Scientist: How does a small helical protein grip a surface where greasy side chains and exposed backbone lie among charged groups? That is the problem at this site on a putative bacteriophage-related transcriptional repressor from Aurantimonadaceae.

The target's sequence is: MAPVYAEKLGIDPGWLLYGEEQRERQPIDVPLVSWVSAGKLQQSEGVTPAQIETFVPVSNLPRGDWIALTVAGDSMNRIAPEGSIIIVNRADDALLNDRFYVFAAAGGEATFKQWRSDPRPMLRPYSTNLDHLAIPAAADEYYVVGRVRRIITDV

The starting minibinder is: MIKIKKEEIEELIKILEIIIDEFSKNDPELAKRLLRKLNEKKAKLKLETLKEIKKFLNFMYSIVMMMYWKVDDKEMKKLLDILEKMIEEVEALQ

Structure prediction before any mutation:
């Protein structure tokens, strides 16, 4: 009975497999930075201790270069209401249509927007507030700070 | 040259107002907000430098795109093409 059941499921009975899965699920302390600090980050430089306001524990993050930011304003409230924490992978700068990113302009101002590639590249708000306009990507020298992969909202 | 671009922009504003009015049949609240934004920007309009011209052209482009994502419209596409060409012309002069 037991040997047939274990073989049929392809499970190696052992705490090693479950232990490794739990270690991968342990929270990572993600540095929370200001929007000003986020806009100054360079691809070749990491987050410095002076830039870290606090840490946000986040579970089940894949390998990456993670930062956190607190959403200000309501330009993205359909997915992240004001006060939400967004978890951003700085190692992921591939722009995919309809995905969400933090961008920065040459002046160092960072912004959270949806990427739209058609018909022209645009940084689009994702909001119930109709007063927000999309921004043409060519209107400034924008670069990708990183892709937003998690959103933490306290209700 | 700047004078010519200013005159062209004033004509494009009239076209944009017509497009917003037609779009109100699809989304009257968004149309109202876009028209309000256009009117506010018109009241402060200064087109004395290439930078100011480019900024206003990009603003108009953003207005049209807010509607175009909801309604694929031939007149909107024509205006987007004109605006893009004008932005490229201004960039070439800088």
């Amino acid at each position: 009975m037991a040997p047939v059941y274990a073989e049929k499921l392809g499970i190696d009975p052992g705490w090693l497999l479950y232990g490794e899965e739990q270690r991968e699920r342990q929270p990572i302390d993600v540095p929370l930075v200001s929007w000003v600090s986020a806009g100054k980050l360079q691809q070749s430089e990491g987050v410095t201790p002076a830039q870290i306001e606090t840490f946000v524990p986040v579970s089940n993050l894949p390998r990456g270069d993670w930062i956190a930011l607190t959403v200000a304003g309501d330009s993205m409230n359909r997915i992240a209401p004001e006060g939400s924490i967004i978890i951003v992978n700085r190692a992921d700068d591939a722009l995919l249509n309809d995905r969400f990113y933090v961008f920065a302009a040459a002046g160092g101002e960072a912004t959270f927007k949806q990427w739209r590639s058609d018909p022209r590249p645009m940084l689009r708000p994702y909001s119930t507030n109709l007063d927000h306009l999309a921004i043409p990507a060519a209107a400034d020298e924008y670069y990708v700070v990183g892709r937003v992969r998690r959103i933490i909202t306290d209700v | 040259m700047i004078k010519i671009k200013k005159e062209e922009i004033e004509e494009l504003i009239k076209i944009l107002e017509i497009i917003i009015d037609e779009f109100s049949k699809n989304d009257p609240e968004l149309a109202k907000r876009l028209l309000r934004k256009l009117n506010e920007k018109k009241a402060k309009l200064k087109l004395e430098t290439l930078k100011e011209i480019k900024k206003f052209l990009n603003f108009m482009y953003s207005i049209v795109m807010m509607m175009y994502w909801k309604v694929d419209d031939k007149e909107m596409k024509k205006l987007l093409d004109i605006l893009e060409k004008m932005i490229e012309e201004v960039e070439a002069l800088q």

Colleague: Every structure and outcome here is a model's prediction, with no laboratory measurement behind it. The binder has 94 residues and carries all the mutations, so any residue numbered above 100 is the target's. The site includes Arg116, Met122 and Arg124 on strands, with loops supplying Pro119, Arg120 and the stretch from Leu130 to Pro136. The binder's third helix makes most of the contacts, flanked by the second and fourth. Each round is built on the best design so far and compared with it.

Scientist: What does I15E do in the first round?

Colleague: Predicted binding is stronger, and the mutation is kept. Neither isoleucine nor glutamate at this first-helix position makes steady contact with the target, so the contacts offer no explanation.

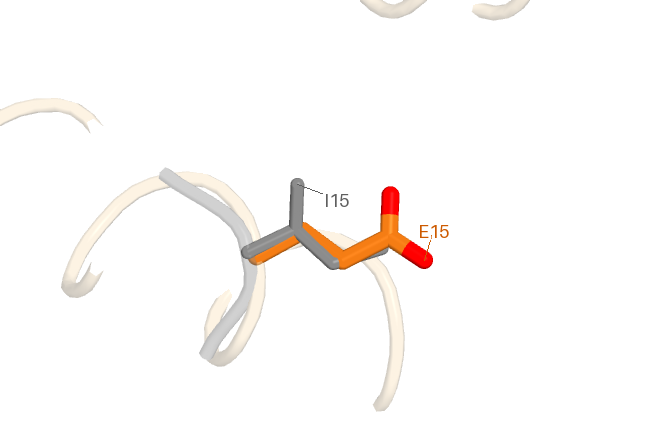
Position 15 in I15E, with no target residue close enough to draw; close-ups show the old side chain in gray, the new in orange and target residues in blue. Dashes in these pictures mark polar contacts in a single prediction; the text follows the consensus of the predictions, so the two can differ.

Scientist: And S62A, in the third helix?

Colleague: The design is less likely to bind, by the model. Ser62 hydrogen-bonds to the backbone of Ala134, whereas alanine only grazes Met122, Ala134 and Pro136. Losing the hydroxyl probably leaves that backbone without a partner. Serine stays.

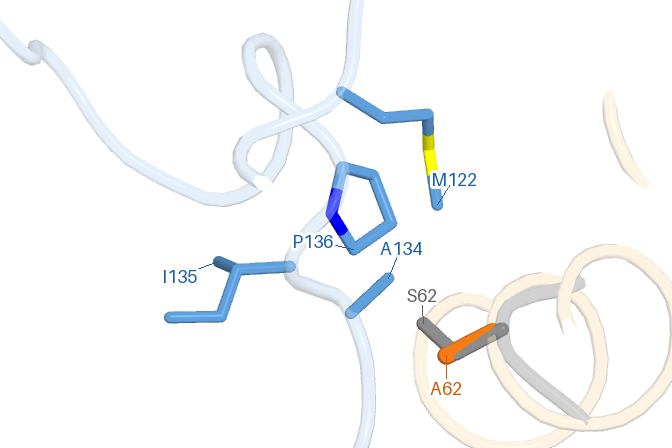
S62A beside target Met122, Ala134 and Pro136.

Scientist: What about R36V, in the second helix?

Colleague: Predicted binding is essentially unchanged. Arg36 forms a salt bridge with Asp131, and valine has no lasting contact. The bridge seems dispensable, perhaps because binder Arg33 can also pair with Asp131. With nothing gained, arginine remains.

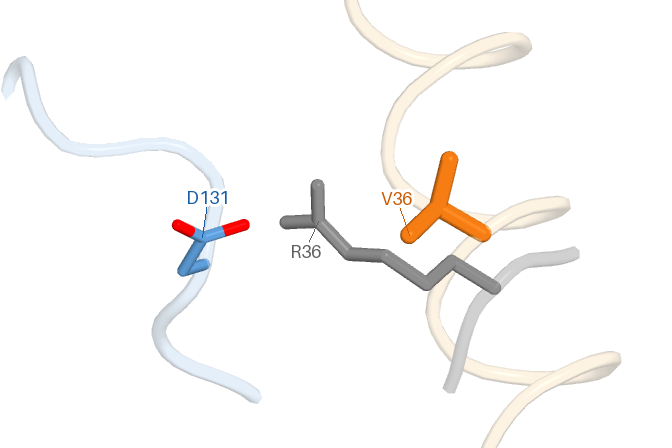
R36V and target Asp131.

Scientist: Suppose E29R and M65R go in together?

Colleague: Predicted binding is far weaker, and both are dropped. Glu29 lies against Leu130, and Met65 against Pro119 and Met122, but the model cannot place the variant reliably. A positive charge at 65 may suit that nonpolar patch poorly, especially near Arg120, though either mutation could be responsible.

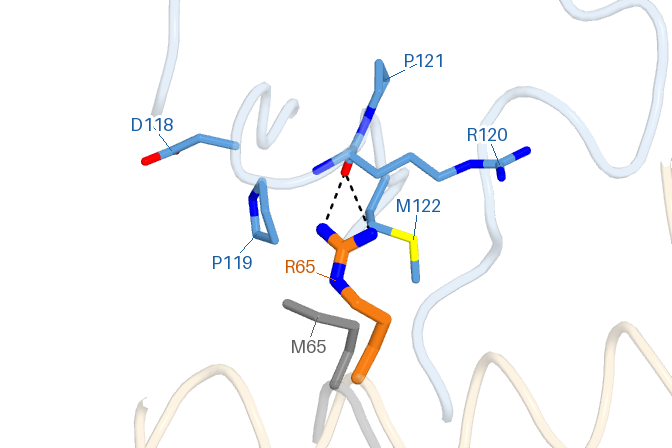
M65R near target Pro119, Arg120 and Met122.

Scientist: How does M65L fare alone?

Colleague: It is about as likely to bind, by the model, so methionine stays. Leucine keeps Met122 and trades Pro119 for Arg120, Ala134 and Pro136. Elsewhere, Leu30 leaves Leu130, Asn58 leaves Pro136, the Arg36 bridge opens, and Lys77 approaches the like-charged Arg120. Gains and losses may roughly cancel.

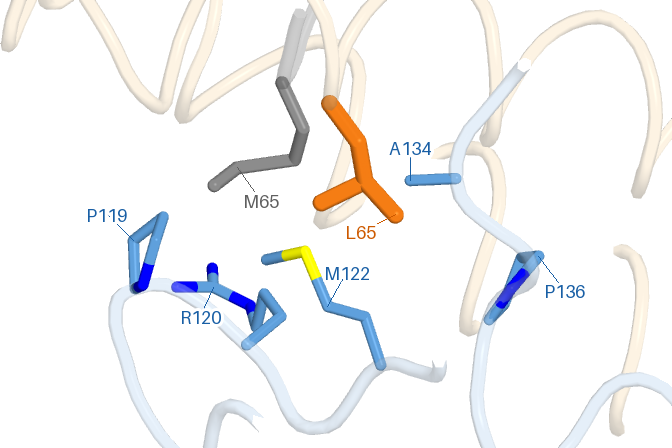
M65L among target Pro119, Arg120, Met122, Ala134 and Pro136.

Scientist: What happens with W69Y, a helical turn further along?

Colleague: Predicted binding weakens. Trp69 spans Arg116, Met122, Arg124 and Ala134, while tyrosine reaches only Pro119 and Arg124. Met65 and Leu80 pick up Arg120, and Leu30 loses Leu130. The broad indole ring probably covers this patch better than a single ring can, and tryptophan is retained.

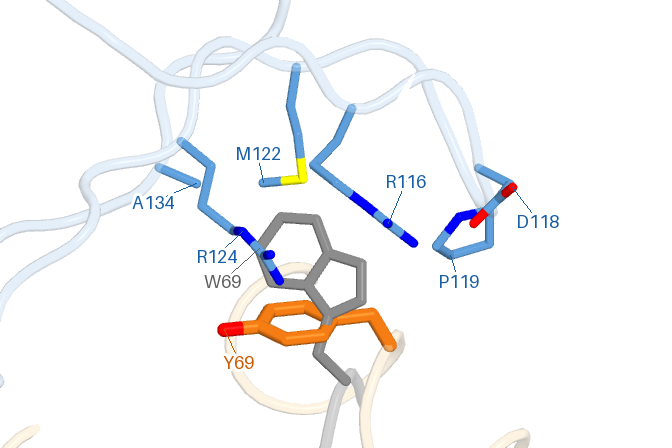
W69Y with target Arg116, Pro119, Met122, Arg124 and Ala134.

Scientist: And I63D?

Colleague: The model makes this design far less likely to bind. Ile63 rests on Leu133, and with aspartate no dependable arrangement emerges. Pressing a carboxylate against leucine would strip away its water without offering a polar partner, which may explain the drop. Isoleucine stays.

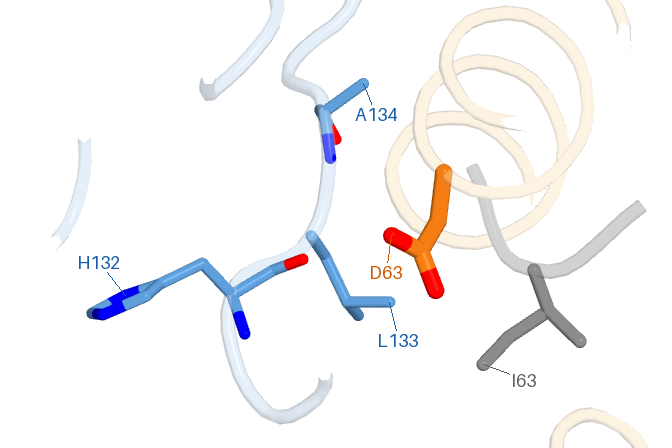
I63D laid onto the earlier design's pose, by target His132, Leu133 and Ala134.

Scientist: Back at position 65, what does M65W do?

Colleague: Predicted binding is much weaker, and it is discarded. Where methionine touches Pro119 and Met122, Trp65 covers Arg116, Met122, Arg124 and Ala134 and hydrogen-bonds to the Asp118 backbone. But this is the patch Trp69 occupies, and Trp69 loses Met122 and Ala134. The rings seem to compete, so one residue's richer contacts need not improve the interface.

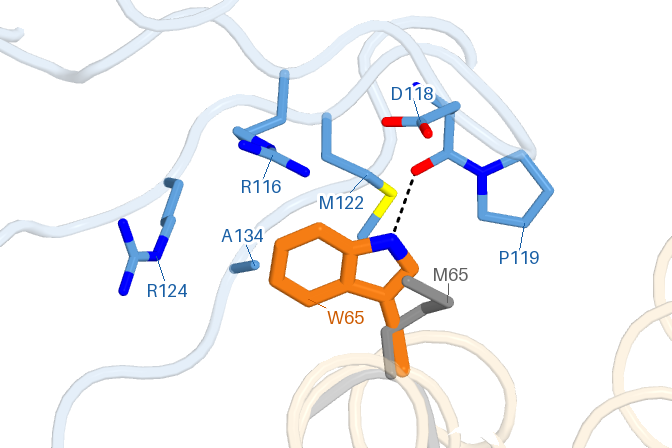
M65W with target Arg116, Asp118, Met122, Arg124 and Ala134.

Scientist: What comes of pairing L30I with Y61L?

Colleague: Predicted binding holds about level, and neither is adopted. Ile30 touches Leu130 just as leucine does. Tyr61 lies on Arg120 and Met122, while Leu61 lies on Met122 and Pro136, and Met66 loses Ala134. Both substitutes preserve nonpolar contact, which may be why the pair is tolerated.

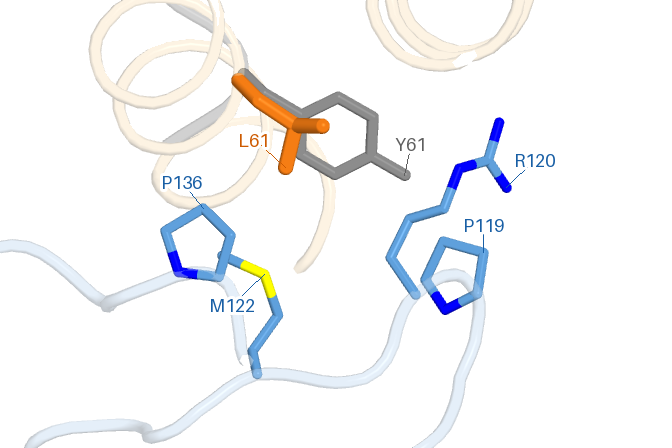
Y61L near target Arg120, Met122 and Pro136.

Scientist: How about N58Q with E84R?

Colleague: Together they leave the design much less likely to bind, by the model, and are rejected. Asn58 sits against Pro136 and Ala139, and Glu84, in the fourth helix, only brushes Arg120 at this stage. The variant has no trustworthy placement. Repulsion between Arg84 and Arg120 is plausible, but so is a poor fit for the longer glutamine.

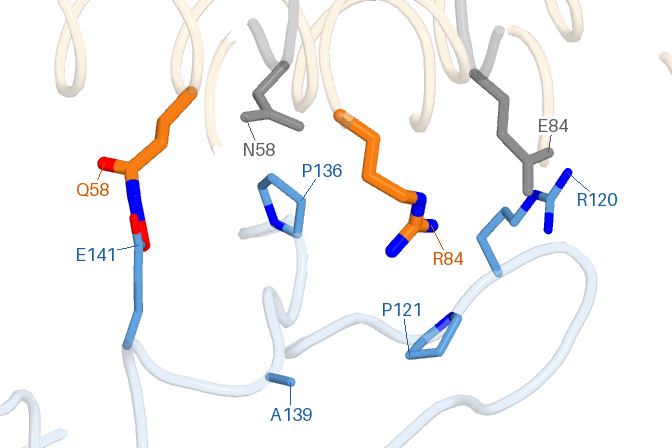
N58Q and E84R with target Arg120, Pro136 and Ala139.

Scientist: And M66R with E84K?

Colleague: Predicted binding falls sharply, so neither is kept. Met66 contacts Leu133 and Ala134, Glu84 skims Arg120, and the model finds no convincing position for the variant. This pair also puts a positive charge near Arg120, but arginine at 66 could be the trouble instead.

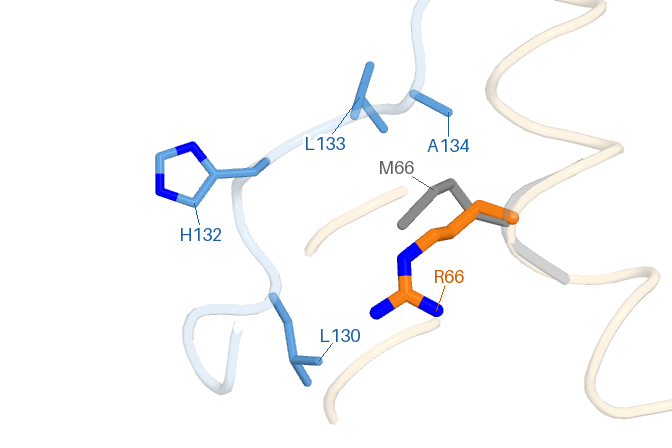
M66R laid onto the earlier design's pose, near target Leu130, Leu133 and Ala134.

Scientist: What does the round with I2P and K37L give?

Colleague: This design is more likely to bind, by the model, and both mutations join I15E. Position 2, in a loop, has no steady target contact either way. Lys37 touches Asp131 and Leu133 and hydrogen-bonds to the Asp131 backbone, while Leu37 keeps only Leu133. Met65 gains Arg120, Lys77 moves near that arginine, and Met66 loses Ala134. Leucine against leucine may be worth more than the lost hydrogen bond, but the credit belongs to the pair.

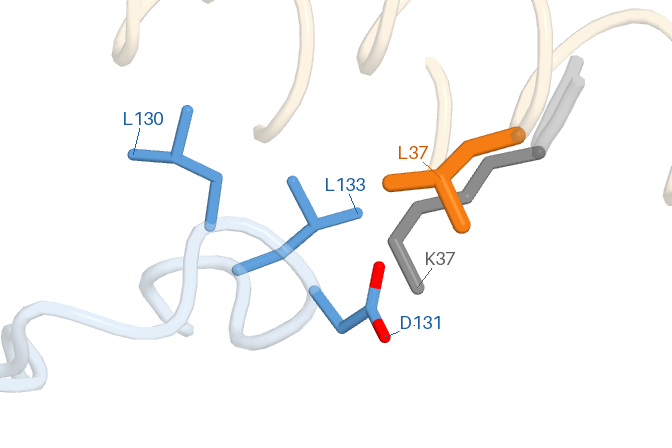
K37L beside target Leu130, Asp131 and Leu133.

Scientist: What about D27N, in a binder loop?

Colleague: Predicted binding is far weaker, and aspartate stays. Neither side chain holds a contact with the target. Met65 loses Arg120 and Lys77 moves away from it, which hardly explains so large a fall. Asp27 might help shape the binder itself, though that is speculation.

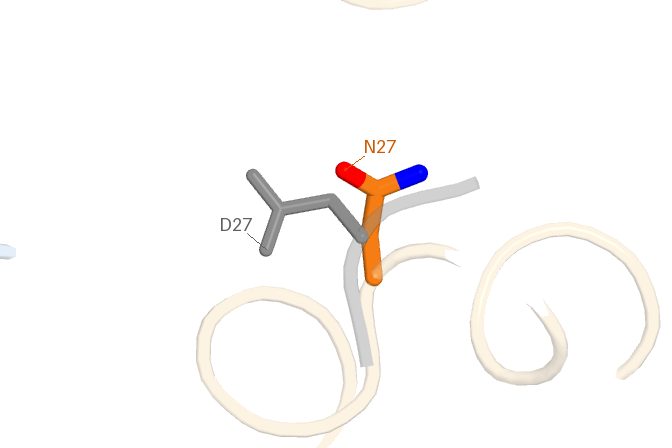
D27N, with no target residue close enough to draw.

Scientist: And S62V?

Colleague: By the model, binding becomes far less likely, so it is dropped. Ser62 now touches Leu133 as well as bonding to the Ala134 backbone, and the valine variant cannot be placed with confidence. Like alanine, valine lacks the hydroxyl, and its branched bulk may also crowd the loop.

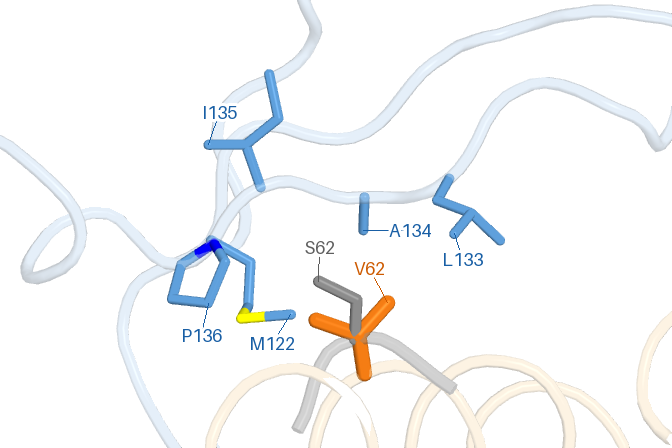
S62V among target Met122, Leu133, Ala134 and Pro136.

Scientist: What does L80K do in the fourth helix?

Colleague: It weakens predicted binding greatly, and leucine is retained. Leu80 leans on Arg120, while the lysine variant has no reliable binding geometry. An arginine offers hydrocarbon to pack against, but lysine brings a like charge, probably unwelcome with binder Lys77 already nearby.

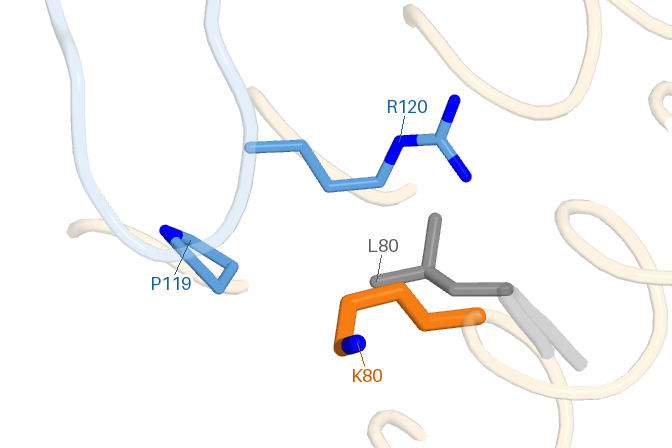
L80K next to target Pro119 and Arg120.

Scientist: How does M66E turn out?

Colleague: Predicted binding strengthens, making this the best design so far. Met66 at this point touches only Leu133. Glutamate keeps that contact and adds a hydrogen bond to the Ala134 backbone, though Tyr61 loses Arg120. Its methylene groups can lie against leucine while its tip accepts a bond from a backbone NH. Arginine's tip is a donor instead, which would fit the earlier round with M66R.

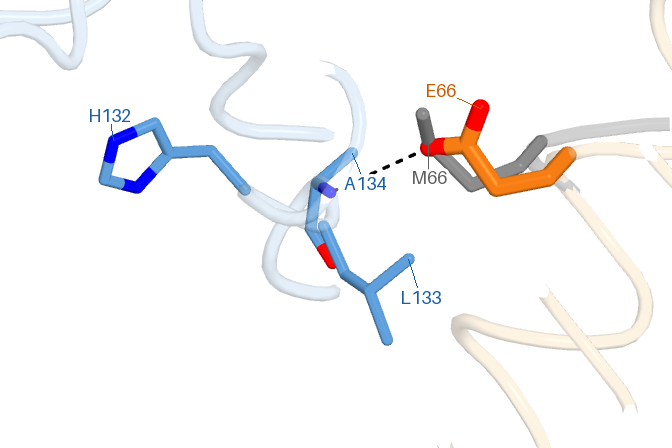
M66E with target His132, Leu133 and Ala134.

Scientist: And a carboxylate nearby, with S62D?

Colleague: The design is much less likely to bind, by the model. Serine's contact with Leu133 and bond to Ala134 give way to an uncertain placement. Aspartate is larger and charged, and may repel the new Glu66. Alanine, valine and aspartate all fall short, suggesting that this spot needs a small, neutral hydroxyl, so serine stays.

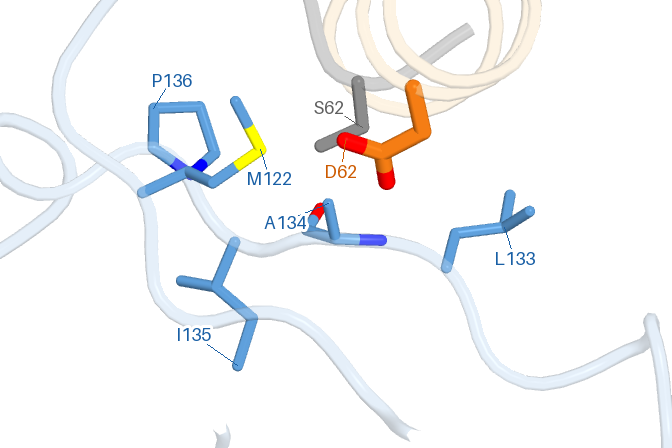
S62D near target Met122, Leu133, Ala134 and Pro136.

Scientist: What about Y61F?

Colleague: Predicted binding is weaker, so tyrosine remains. Phenylalanine keeps tyrosine's contacts with Met122 and Pro136 and adds Arg120, while Glu84 gains contact with Arg120 and Leu80 loses it. The contacts give no clear cause. Nor is the hydroxyl clearly essential, since leucine was tolerated here alongside L30I in an earlier design.

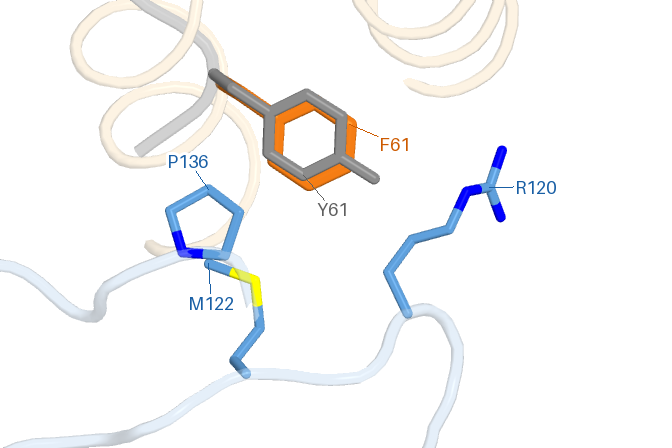
Y61F with target Arg120, Met122 and Pro136.

Scientist: Which design comes out best overall?

Colleague: The one carrying I2P, I15E, K37L and M66E. Its predicted binding is far stronger than the starting design's, and the model is confident of its interface.

Its sequence is: MPKIKKEEIEELIKELEIIIDEFSKNDPELAKRLLRLLNEKKAKLKLETLKEIKKFLNFMYSIVMEMYWKVDDKEMKKLLDILEKMIEEVEALQ

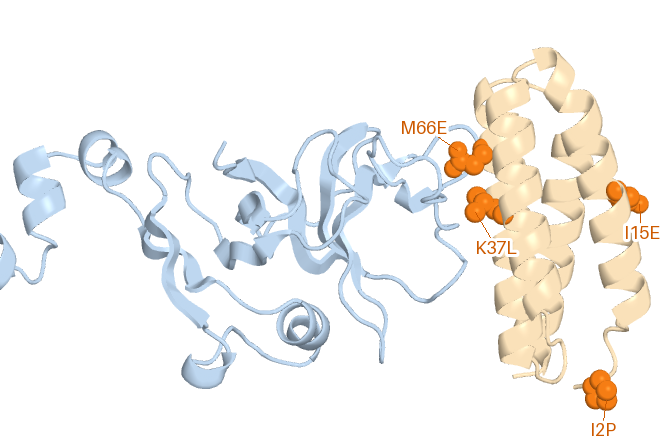
The whole final complex, with the target pale blue, the binder pale orange and side chains that differ from the start as orange spheres.

Scientist: So what does this target want from a binder?

Colleague: The predictions favor a nonpolar rim around target Leu133, here binder Leu37, Phe59 and Ile63, with hydrogen bonds to the neighbouring Ala134 backbone from a small Ser62 and a longer Glu66. They favor tryptophan at 69 across Arg116, Met122, Arg124 and Ala134, a medium-sized hydrophobic residue at 65, and tyrosine over phenylalanine at 61.

Around the edges, the best design meets Arg120 with Leu80 and salt bridges from Asp81 and Glu84, and meets Asp131 with Arg33 and Arg36, although Arg36 appears optional. The predictions discourage added positive charge near Arg120, aspartate at 63, any of the tested replacements for Ser62, and a second tryptophan crowding Trp69. They also favor keeping Asp27 and Glu15, which matter to the model without any steady contact with the target.